# Side chains at the interface of a minibinder and an isomerase

Let's begin with the surface the binder covers. It is a patch of helices on N-(5'-phosphoribosyl)anthranilate isomerase from Lentisphaerota, where leucines, alanines and a phenylalanine lie among acidic and other polar side chains.

Here is the target: MARENKIFVKICGMTCLEDALFAAECGADAIGFIAYPKSPRYVTPEKVLHLTSILKTGIRKVAVFVNPSLDEVNEYLAAGVDSVQLHGEETAEFAEKIAKFAEVWKALRPKTEDEVLFYRKFPASKFIIDAFSEKEYGGTGTKADWNLAKFAVGKLSAPLILAGGLNPANIAEAVNSVKPFGVDVSSGVESSPGIKDHAKMARLFEEIKKDAA

And here is our starting minibinder, 69 residues long: MTLEELEELIKDAIENGKMSEALKMAYYLKAAKLALAEGDMEEFEKDLEKLKKAAEEYQEIMKRERARQ

Every structure and binding effect we discuss is computed rather than measured.

The binder's first helix contributes I14 to the interface, and its second contributes M19, L23, A26, Y27, K30 and L34. Each variant is made from the running best and compared with it, beginning with this design.

## M19→H and L23→G

On the binder's second helix, M19 rests against the target's L49 and H50, while L23 sits among its P45, E46, A78 and A79. We put in histidine and glycine, respectively. Relative to the running best, these mutations make the predicted interaction far weaker. The binder cannot be placed reliably. Glycine strips away a side chain and tends to loosen helices, a plausible cause, although histidine may contribute. We keep neither.

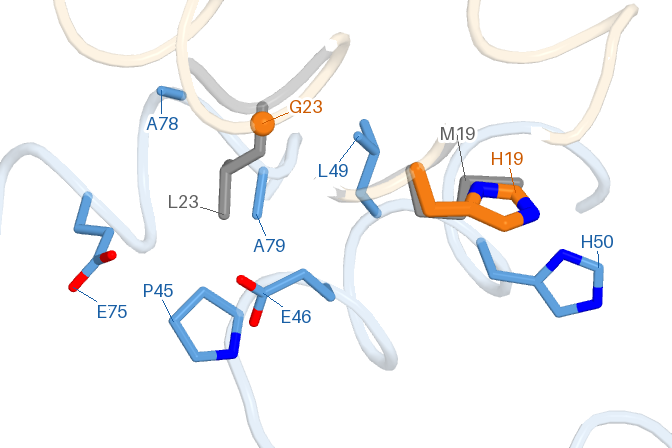
M19→H and L23→G, overlaid on the earlier pose near target P45, E46, L49 and H50, with old side chains gray, new ones orange and target residues blue. Here and below, any dashes link polar atoms that lie close in one sampled model; the text follows the consensus of the predictions, so the two can differ.

## A26→W

The binder's A26 touches the target's A78, alanine against alanine, and we try tryptophan there. Next to the running best, this variant is predicted to bind much worse. No dependable arrangement emerges. The helices probably approach too closely here for so large a ring, and alanine stays.

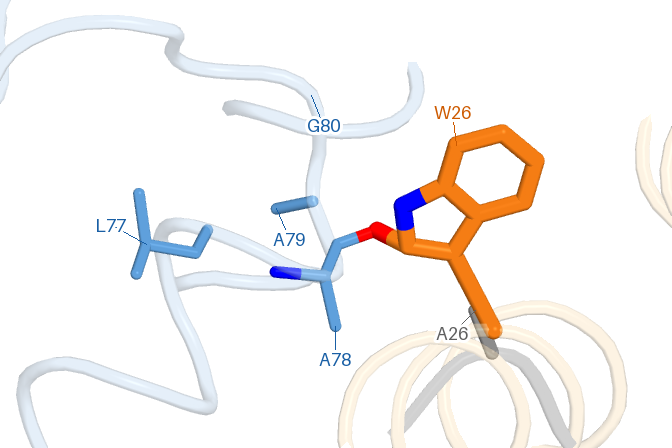
A26→W beside target L77, A78, A79 and G80.

## L23→F and L34→S

Now phenylalanine replaces the binder's L23, next to target P45, E46, A78 and A79, and serine replaces L34, next to target N74 and F101. For binding, the prediction is unfavorable. We have no trustworthy contacts to read. Crowding at 23 or lost nonpolar surface at 34 could be responsible, and both leucines remain.

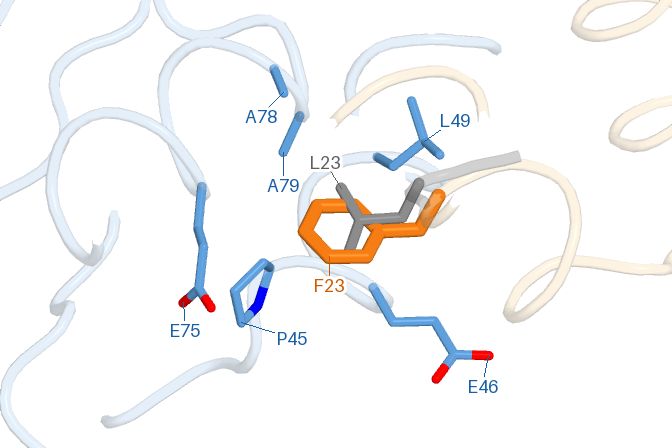
L23→F among target P45, E46, L49, E75, A78 and A79.

## I14→N

Over on the first helix, I14 leans on the target's L49. What does asparagine do here? The computed outcome is a large loss in engagement, with the binder's placement left uncertain. A polar amide is presumably a poor partner for leucine, so we hold on to isoleucine.

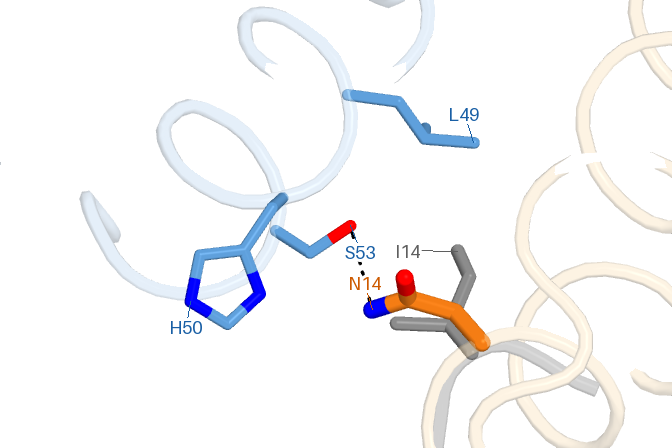
I14→N near target L49, H50 and S53.

## M19→F

Back at the binder's M19, which meets target L49 and H50, we substitute phenylalanine. This variant is predicted to bind more strongly, and it becomes the running best. F19 lies against H50 and no longer touches L49. A rigid aromatic ring may suit the histidine better than flexible methionine does, even with a neighbor lost.

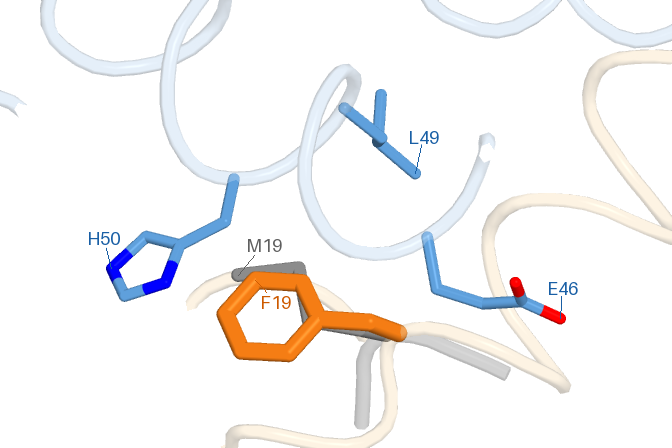
M19→F near target E46, L49 and H50.

## F19→Q and L23→E

Next, F19, against target H50, becomes glutamine, and L23, against target P45, E46, E75, A78 and A79, becomes glutamate. Relative to the running best, the pair makes the modelled interaction much weaker. No reliable complex results. A negative charge near the target's E46 and E75 could be repelled, but the ring at 19 also disappears. Neither mutation goes forward.

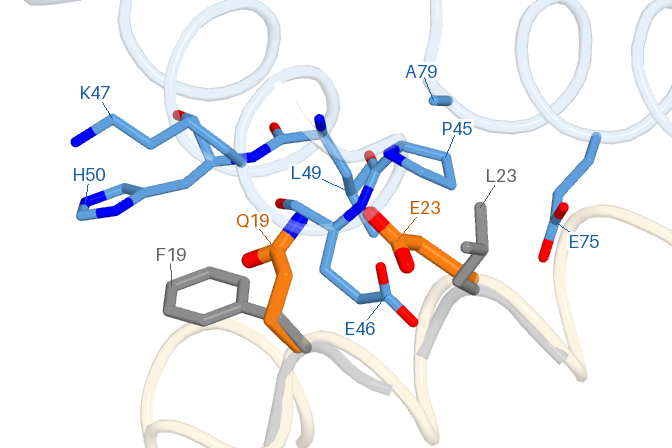
F19→Q and L23→E, overlaid on the earlier pose near target E46, H50 and E75.

## F19→Y and L34→R

Here tyrosine replaces F19, beside target H50, and arginine replaces L34, currently touching target F101. Next to the running best, this variant is expected to bind better, and we carry both mutations forward. Y19 stays against H50 and adds a hydrogen bond to it. R34 keeps the F101 contact and hydrogen bonds to target N74. Each seems to add a polar interaction without sacrificing packing, but we cannot divide the credit.

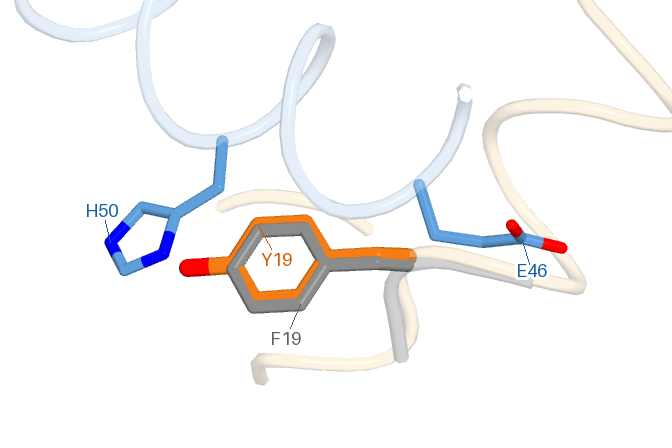
F19→Y beside target E46 and H50.

## L6→G

L6, in the binder's first helix, has no consistent contact with the target. We change it to glycine. On binding, the prediction is essentially no effect. G6 makes no lasting contact either, which probably explains the indifference. The running best keeps its leucine.

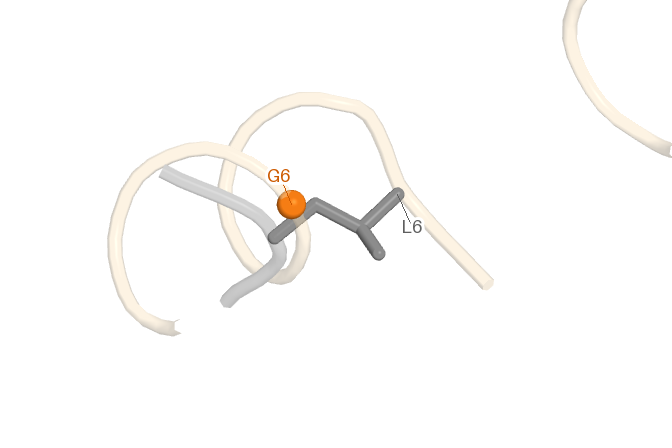
L6→G, with no target residue close enough to draw.

## I14→Y and K30→F

Tyrosine now replaces I14, which touches target L49 and S53, and phenylalanine replaces K30, which lies along target L77 and A78. The predicted outcome for engagement is a large loss. Without a credible placement, we can only suspect that one or both rings are too bulky. We leave both behind.

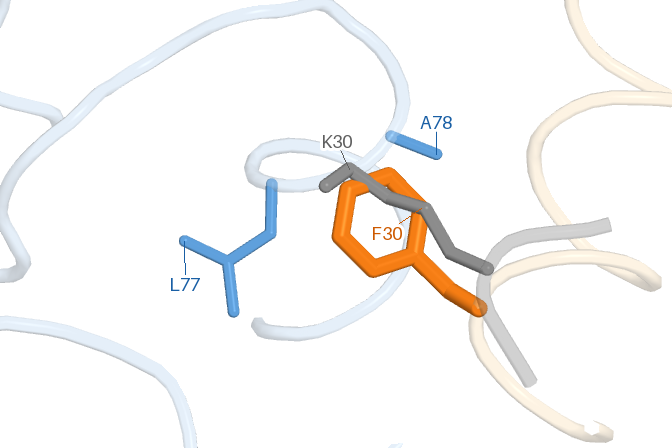
K30→F beside target L77 and A78.

## K30→M

Take that same K30, along target L77 and A78, and make it methionine. By prediction, this variant binds more strongly, and it is our new running best. M30 keeps both neighbors and also reaches target N74, while the binder's Y27 gains contact with A78. Methionine is slender and flexible like lysine but uncharged, which likely suits this largely nonpolar spot.

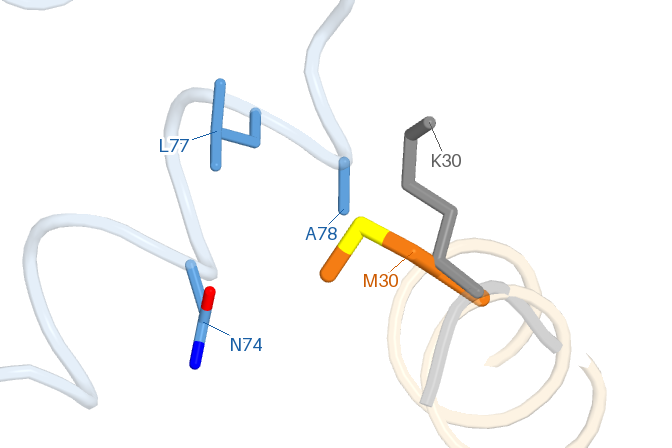
K30→M beside target N74, L77 and A78.

## Y19→M and L23→F

Y19, which touches target E46 and hydrogen bonds to H50, returns to methionine. L23, among target P45, E46, A78 and A79, becomes phenylalanine. Relative to the running best, this makes the computed interaction far weaker. M19 touches L49 and H50 without the hydrogen bond, F23 trades the two alanines for L49 and E75, and binder Y27 loses its hydrogen bond to target D71. Either mutation could disturb the fit, and neither is kept.

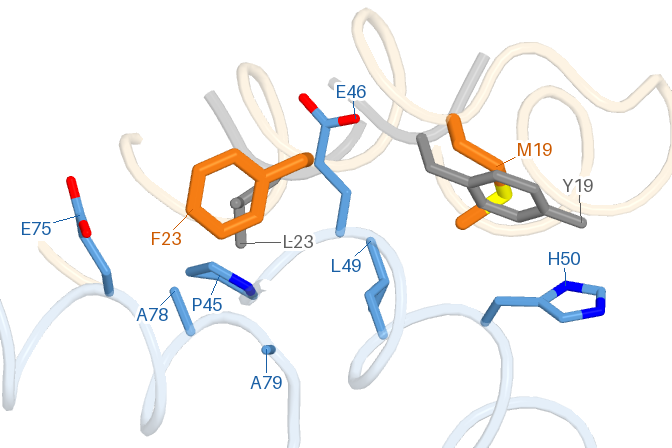
Y19→M and L23→F near target E46, L49, H50, E75, A78 and A79.

## S20→N

S20, on the binder's second helix, only grazes the target's E46. We lengthen it to asparagine. Next to the running best, this variant is predicted to bind worse. N20 makes fuller contact with E46, so the contacts do not explain the loss. Serine stays.

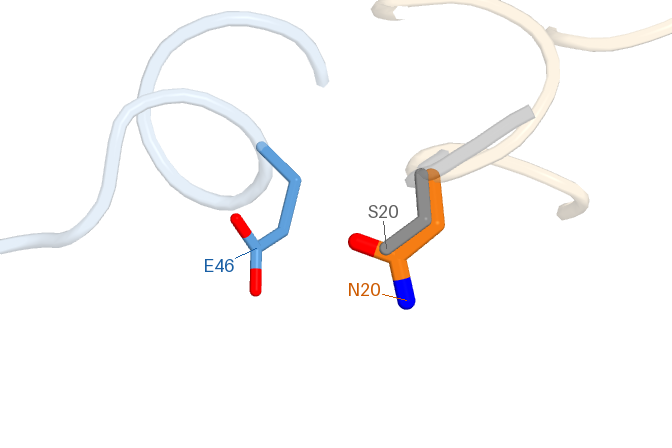
S20→N beside target E46.

## I14→V and R34→L

We shorten I14, against target L49 and S53, to valine. We also return R34, which touches target F101 and hydrogen bonds to N74, to leucine. The predicted effect on binding is strongly unfavorable. V14 retains only L49 and L34 only F101, although binder A26 regains contact with target A78. Shorter reach at either position may be the cost, and the running best stands.

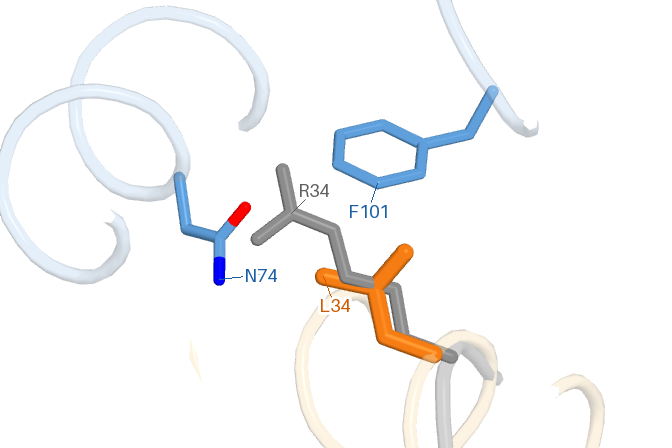
R34→L near target N74 and F101, with the earlier binder overlaid on the new pose.

## Y19→Q

Y19 lies against target E46 and H50, hydrogen bonding to the latter. Suppose it alone becomes glutamine. The modelled outcome for engagement is a loss. Notice that Q19 keeps all those contacts. Elsewhere, binder L23 gains target L49, and Y27 loses its bond to target D71. The ring apparently offers something beyond the hydrogen bond, perhaps a broad surface that steadies the helix. We retain tyrosine.

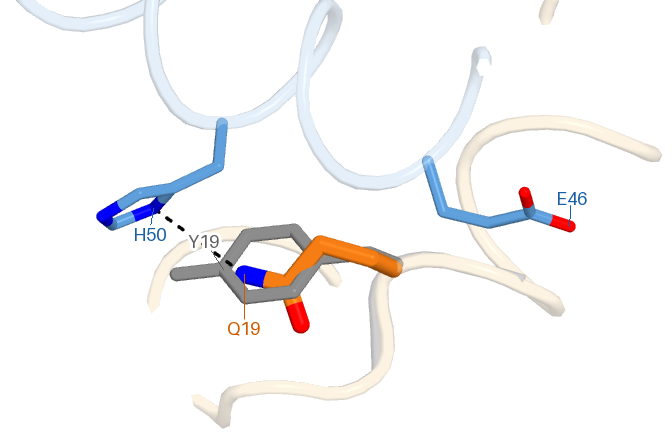
Y19→Q beside target E46 and H50.

## I14→L and M30→H

Leucine replaces I14, against target L49 and S53, and histidine replaces M30, against target N74, L77 and A78. This variant is expected to bind far less strongly. Both new residues keep the old neighbors. Binder L23 and A26 gain contacts with target L49 and A78, respectively, but Y27 leaves A78 and R34 loses its bond to N74. That suggests a shift in seating, which we cannot assign to either mutation. Both are dropped.

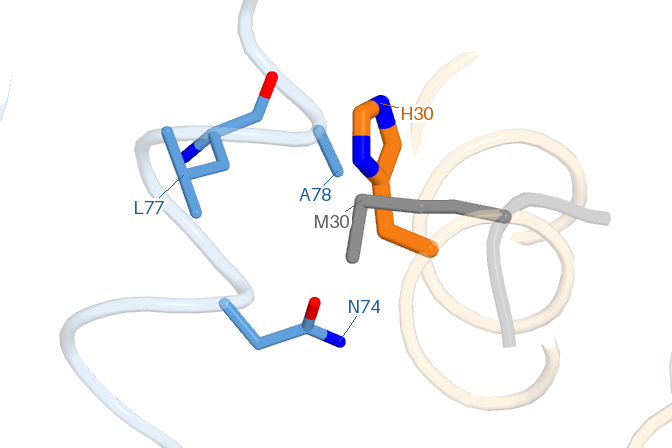
M30→H beside target N74, L77 and A78.

## Y27→F

The binder's Y27 rests on target N74, E75 and A78 and hydrogen bonds to D71. Phenylalanine removes just its hydroxyl. Relative to the running best, this makes the predicted interaction neither appreciably stronger nor weaker. F27 keeps the packing without the bond, so that bond seems dispensable, and its disappearance alone probably does not explain the earlier losses. Tyrosine remains.

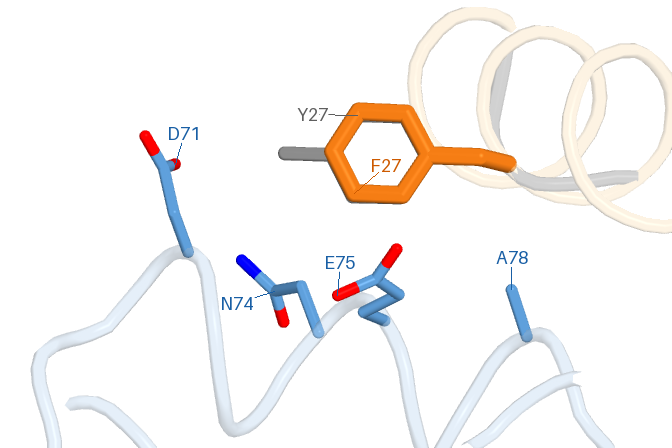
Y27→F among target D71, N74, E75 and A78.

## M19→Y, K30→M and L34→R together

The best design overall carries these three mutations. It has a confidently modelled interface and is predicted to bind far better than the start.

Here is its sequence: MTLEELEELIKDAIENGKYSEALKMAYYLMAAKRALAEGDMEEFEKDLEKLKKAAEEYQEIMKRERARQ

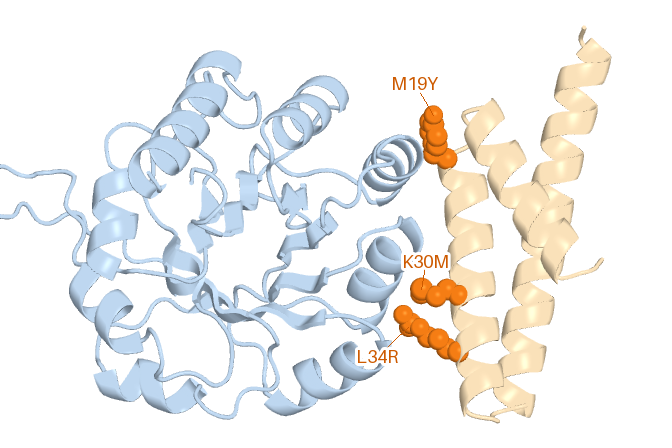
The whole complex, with the target pale blue, the binder pale orange and the side chains from M19→Y, K30→M and L34→R as orange spheres.

So what does this target want? The predictions favor an interface carried by binder positions 14, 19, 23, 27, 30 and 34. They favor isoleucine at 14 against target L49, a tyrosine or phenylalanine ring at 19 against H50, and flexible, uncharged methionine at 30 over L77 and A78. At 27, tyrosine and phenylalanine serve about equally. Leucine at 23, between the target's helices, and arginine at 34, reaching its N74 and F101, belong to the preferred combination, although neither position is varied alone.

The predictions argue against asparagine at 14 or 20 and against great bulk at 26. With less certainty, because these come in pairs, they also discourage glycine, glutamate or phenylalanine at 23, rings at 30, and even conservative swaps at 14.